The target is the growth inhibitor PemK from Pseudomonadota.

Target sequence: MTVRGDLVTVSLQGDYGKPRPALIIQSNLLAELESVIVCPITSELRNALFRITIEPDLSNGLQALSQVMADKIATIPRAKIGKTFGRIDDERMRAVERALVLVTGIA

Starting nanobody, numbered sequentially along the chain: QVQLQESGGGLVQPGGSLRLSCAASGSTISTNSVGWYRQAPGKQREPVAISFTGGTTNYAEPVKGRFTISRDNAQNKVYLQMNSLKPEDTAVYYCWLRDGPDFSDSWGQGTQVTVSS

All structures and binding effects described here are computed, and confirming them would take experiments.

## Mutant 1: Phe52 to Ser

The first template, the design against which a mutant is compared, is the starting nanobody. Its CDR2 residue Phe52 packs against target Pro56, Asp57, Leu62 and Gln63. With Ser here, predicted affinity falls sharply, and no reliable binding pose emerges. This template apparently depends on the ring's contact with the target loop.

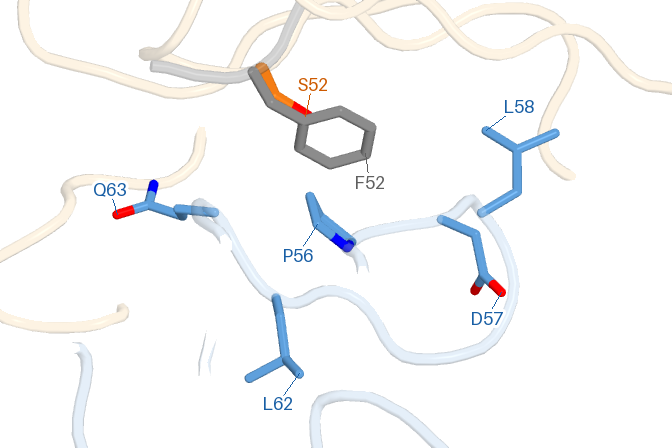
Phe52 to Ser near target Pro56, Asp57, Leu58, Leu62 and Gln63, with the old side chain gray, the new one orange and target residues blue. Dashes in these pictures mark polar contacts in a single prediction; a bond that most other predictions lack is treated as absent in the text.

## Mutant 2: Arg98 to Tyr

In CDR3, Arg98 hydrogen-bonds to the backbone of target Gly61 and lies against Gln63. The predicted change in binding for Tyr is a large decrease. The complex cannot be modelled with confidence, and a rigid ring may be unable to follow the path of arginine's flexible chain.

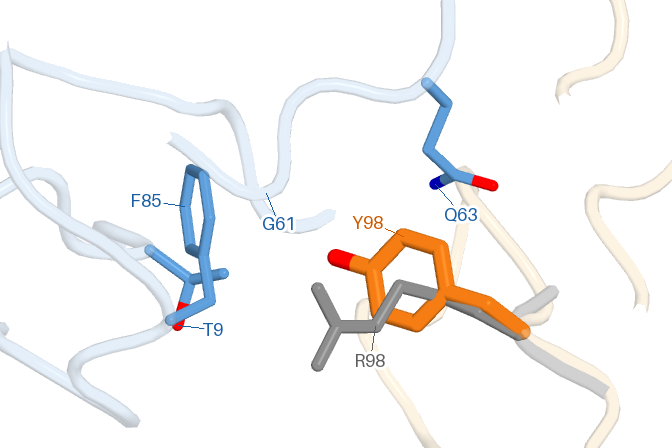
Arg98 to Tyr, overlaid on the template's pose, with target Thr9, Gly61, Gln63 and Phe85.

## Mutant 3: Arg98 to Asn

The same arginine, which contacts target Gly61 and Gln63, becomes a small amide. The mutation is predicted to be highly detrimental to binding, and leaves the pose uncertain. Asn can donate hydrogen bonds but probably lacks the reach needed here.

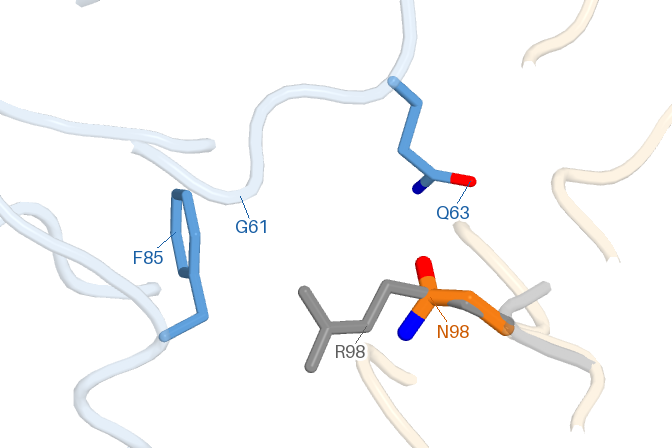
Arg98 to Asn, overlaid on the template's pose, with target Gly61, Gln63 and Phe85.

## Mutant 4: Ser104 to Asp

Ser104 in CDR3 only grazes target Lys83. The Asp mutant is modelled as a poorer binder than the template, with no dependable pose. An acid near a lysine might seem favorable, and the contacts do not explain the loss.

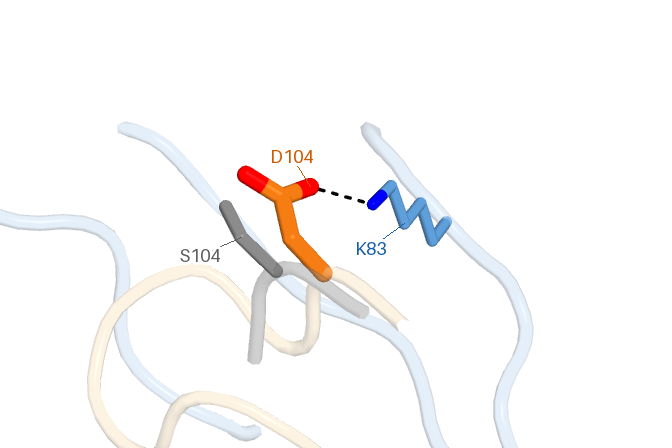
Ser104 to Asp beside target Lys83.

## Mutant 5: Phe103 to Tyr

Phe103 in CDR3 rests on target Thr9, Pro21, Gln63 and Phe85, and its backbone hydrogen-bonds to Lys83. Carrying Tyr, the binder forms a stronger predicted interaction, and this mutant becomes the template.

Tyr103 keeps the packing on Thr9, Gln63 and Phe85 but gives up the Pro21 contact and the backbone bond. Binder Asp105 gains a salt bridge with target Lys83, although binder Arg98 now also lies near that positive charge. A small shift of CDR3 that allows the salt bridge may account for the gain.

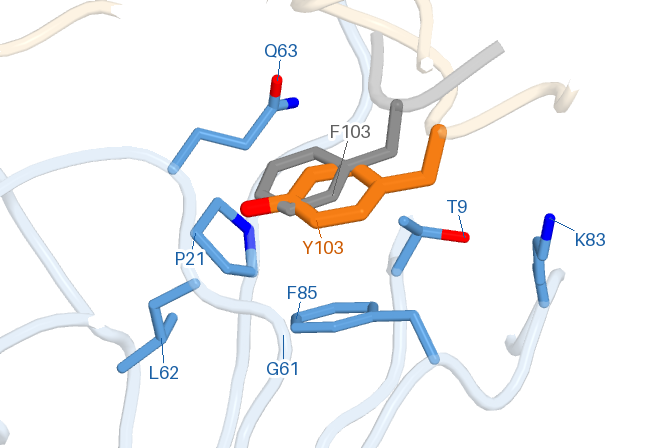
Phe103 to Tyr among target Thr9, Pro21, Gly61, Leu62, Gln63, Lys83 and Phe85.

## Mutant 6: Tyr103 to Leu

The template's Tyr103 covers target Thr9, Gln63 and Phe85. For the Leu mutant, predicted affinity drops steeply, and no credible pose is found. Hydrophobicity alone seems insufficient, as this patch probably needs a broad, flat ring.

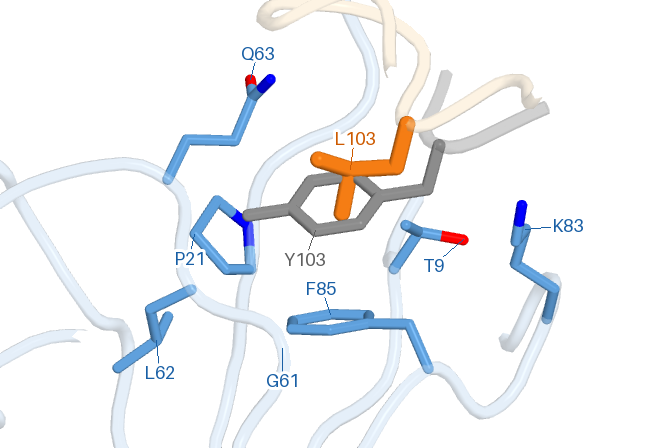
Tyr103 to Leu among target Thr9, Pro21, Gly61, Leu62, Gln63, Lys83 and Phe85.

## Mutant 7: Arg98 to Leu

Arg98 now packs against target Gln63 and sits close to the like-charged Lys83. The computed effect of Leu is a large decrease in binding, without a trustworthy pose. Any relief of repulsion appears to be outweighed by losing arginine's length and polar tip.

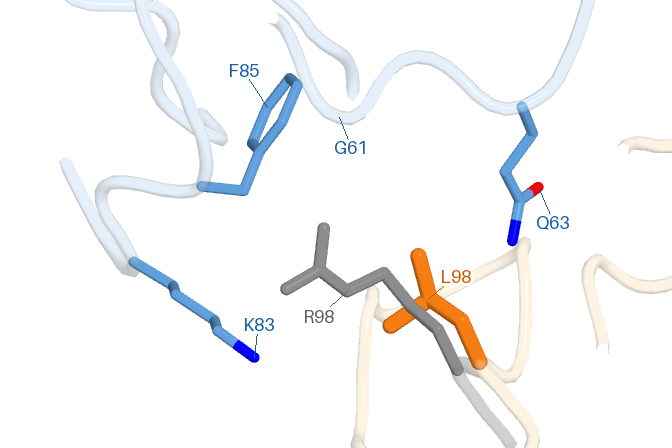
Arg98 to Leu near target Gly61, Gln63, Lys83 and Phe85.

## Mutant 8: Thr53 to Asp

Thr53 in CDR2 pairs backbone to backbone with target Gln63, and its side chain also hydrogen-bonds to that residue's main chain. Asp is predicted to be detrimental to binding, and the pose becomes uncertain. A carboxylate cannot donate a hydrogen bond as a hydroxyl can, and may sit poorly near backbone carbonyls.

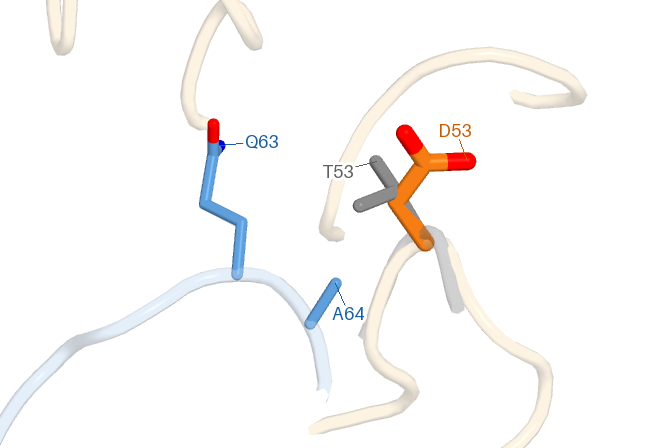
Thr53 to Asp beside target Gln63 and Ala64.

## Mutant 9: Ser33 to Asn

Ser33 in CDR1 hydrogen-bonds to target Gln63 through both backbone and side chain. In the model, the Asn mutant behaves as a severely compromised binder with no well-defined pose. The larger amide probably crowds Gln63, which several binder residues already surround.

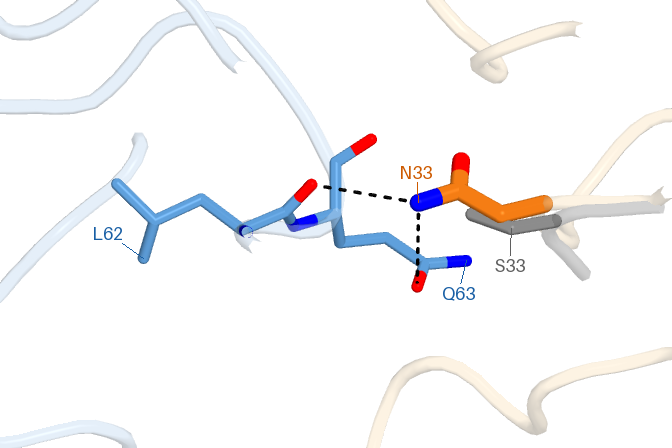
Ser33 to Asn beside target Leu62 and Gln63.

## Mutant 10: Phe52 to Met

Phe52 still lies across target Pro56, Asp57, Leu62 and Gln63. With Met, the predicted interaction is much weaker than the template's, and the binder cannot be placed reliably. A flexible hydrophobic chain may keep much of the ring's bulk without reproducing its fit.

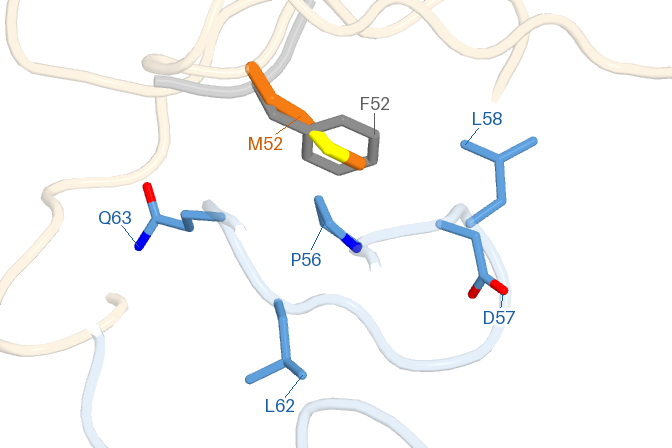
Phe52 to Met near target Pro56, Asp57, Leu58, Leu62 and Gln63.

## Mutant 11: Ser33 to Glu

Ser33, a hydrogen-bond partner of target Gln63, becomes a longer, acidic residue. Predicted affinity falls far below the template's, and no convincing pose remains. Together with the Asn result, this suggests there is room only for a small side chain.

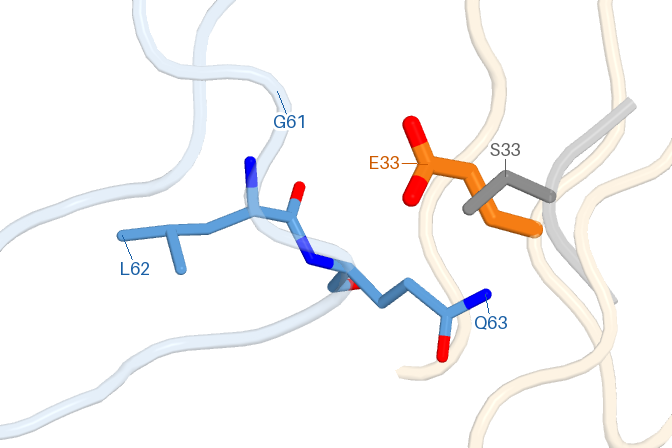
Ser33 to Glu near target Gly61, Leu62 and Gln63.

## Mutant 12: Ile50 to Asn

Ile50 in CDR2 makes a hydrophobic contact with target Leu58. The predicted change in binding for Asn is a decrease.

Asn50 still touches Leu58, but binder Asn58 loses its hydrogen bond to that leucine's backbone. Binder Asp105 and Arg98 also lose their charge interactions with target Lys83, including the salt bridge. An amide is a poor partner for leucine, and the mismatch may loosen the wider interface.

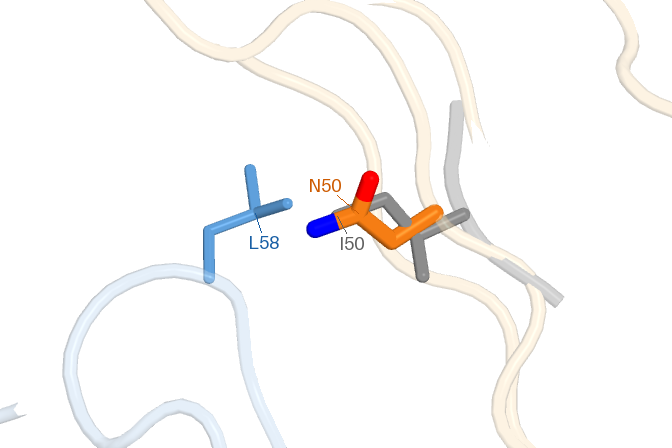
Ile50 to Asn beside target Leu58.

## Mutant 13: Arg98 to Glu

This mutation reverses the charge of Arg98, which lies against target Gln63 and near Lys83. It is expected to be highly detrimental to binding, and yields no reliable pose. Complementing Lys83 does not compensate for the missing arginine, whose combined reach and hydrogen-bond donors none of the tested replacements offers.

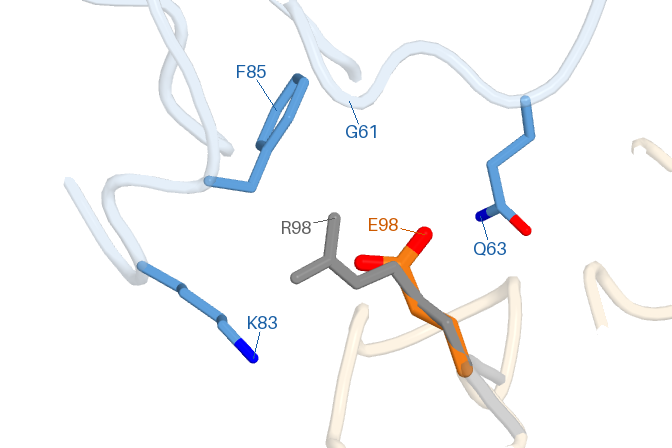
Arg98 to Glu, overlaid on the template's pose, with target Gly61, Gln63, Lys83 and Phe85.

## Mutant 14: Thr53 to Pro and Ser104 to Arg

In the template, Thr53 hydrogen-bonds to the backbone of target Gln63, and Ser104 brushes Lys83. The double mutant is modelled as a weaker binder.

Pro53 makes only marginal contact with Gln63, Arg104 finds no consistent partner, and binder Asp99 loses its backbone bond to Gln63. Proline lacks a backbone NH, and arginine could be repelled by Lys83. Either mutation, or both, could be responsible.

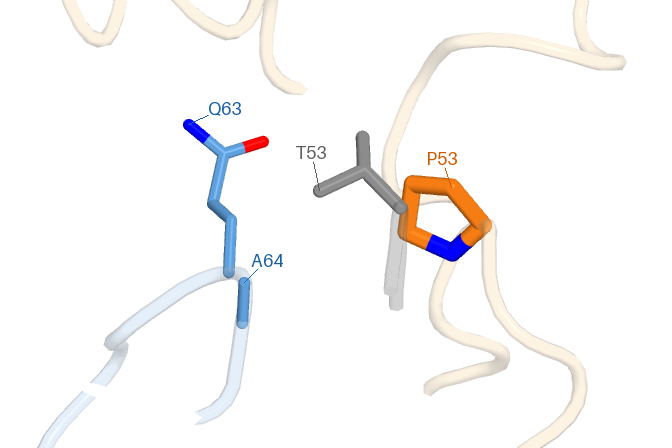
Thr53 to Pro beside target Gln63 and Ala64.

## Mutant 15: Phe52 to Ser

The mutation of mutant 1 is now made in the Tyr103 template, where Phe52 again contacts target Pro56, Asp57, Leu62 and Gln63. Carrying Ser, the binder forms a stronger predicted interaction, and it becomes the template.

Ser52 packs only against Gln63. Binder Asn58 moves its hydrogen bond from the backbone of target Leu58 to that of Pro56, and the Thr53 side chain releases the Gln63 backbone. A small residue may let CDR2 settle differently, in a way that Met does not. This design differs from mutant 1 only at position 103, so the effect of Ser52 depends on that residue, perhaps because Tyr103 anchors CDR3 well enough for the ring at 52 to be spared.

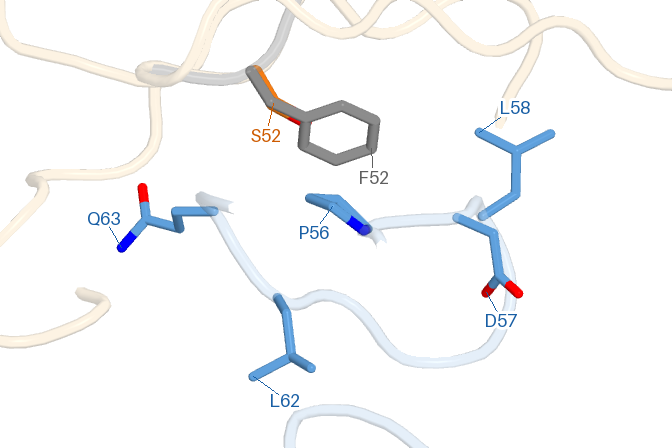
Phe52 to Ser in the Tyr103 template, near target Pro56, Asp57, Leu58, Leu62 and Gln63.

## Mutant 16: Thr53 to Arg

Thr53 now holds target Gln63 only through backbone pairing. For the Arg mutant, predicted affinity rises, and the mutation is carried forward.

Arg53 packs against Gln63, and binder Thr56 gains contact with target Pro56. With the threonine hydroxyl no longer engaged, a long side chain may add contact at little cost. Asp and Pro were tested alongside Phe52, so they are not directly comparable.

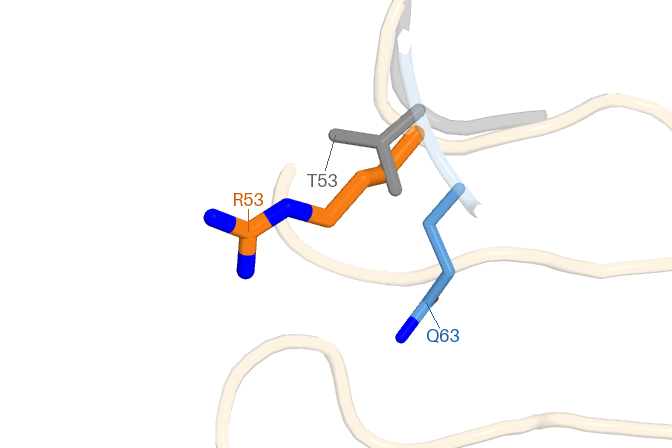
Thr53 to Arg beside target Gln63.

## Mutant 17: Pro101 to Arg and Tyr103 to Trp

In CDR3, Pro101 lightly touches target Pro19, while Tyr103 rests on Thr9, Gln63 and Phe85. The computed change in binding for the pair is an increase, and both mutations are kept.

Trp103 extends the packing to target Pro21 and Leu62 and restores the backbone hydrogen bond to Lys83. Arg101 only skims Lys18 and Pro19. Binder Arg53 loses its packing on Gln63, and Gly100 loses its backbone bond to the same residue. The larger ring is a plausible source of the gain, but neither mutation is tested alone.

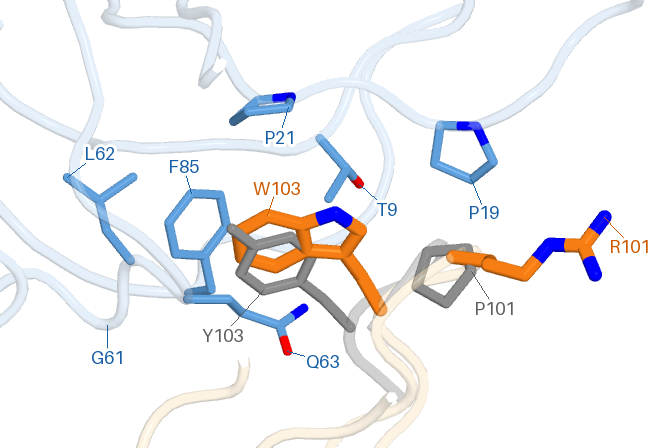
Tyr103 to Trp and Pro101 to Arg, with target Thr9, Pro19, Pro21, Gly61, Leu62, Gln63 and Phe85.

## Final design and target preferences

Mutant 17 is the best design overall, carrying Ser52, Arg53, Arg101 and Trp103. It is predicted to bind far better than the starting nanobody, with a confidently modelled interface.

Final sequence: QVQLQESGGGLVQPGGSLRLSCAASGSTISTNSVGWYRQAPGKQREPVAISSRGGTTNYAEPVKGRFTISRDNAQNKVYLQMNSLKPEDTAVYYCWLRDGRDWSDSWGQGTQVTVSS

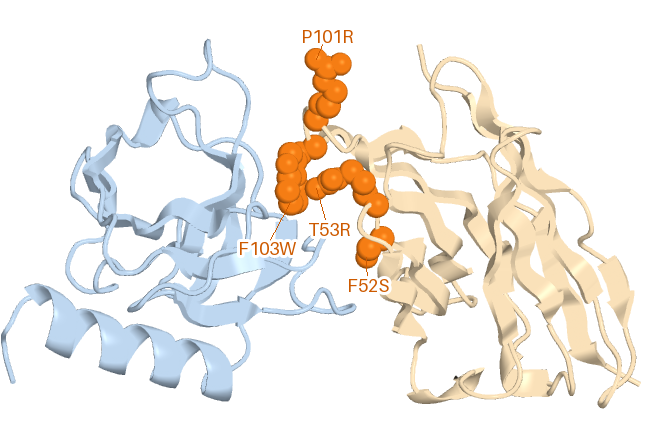
The final complex, with the target pale blue, the binder pale orange and side chains that differ from the start as orange spheres.

The predictions favor a binder built around target Gln63. Binder Ser33 and the backbones of Arg53, Gly54 and Asp99 hydrogen-bond to it, while Ser52, Arg98 and Trp103 pack around it. Position 33 is best kept small, and position 98 favors arginine, which reaches the backbone of target Gly61 despite the nearby charge of Lys83.

On one side, the target patch formed by Thr9, Pro21, Leu62 and Phe85 favors a large aromatic at binder position 103, with binder Asp105 pairing with Lys83. On the other, target Leu58 suits the nonpolar binder residues Pro47 and Ile50, while binder Thr56 and Asn58 engage target Pro56. Ser52 is favored with Tyr103 but not with Phe103, and it remains in the design with Trp103.

The predictions disfavor Asn or Glu at 33, Asn at 50, Met at 52, Asp at 53 or 104, Leu at 103, the Pro53 and Arg104 pair, and every tested replacement of Arg98.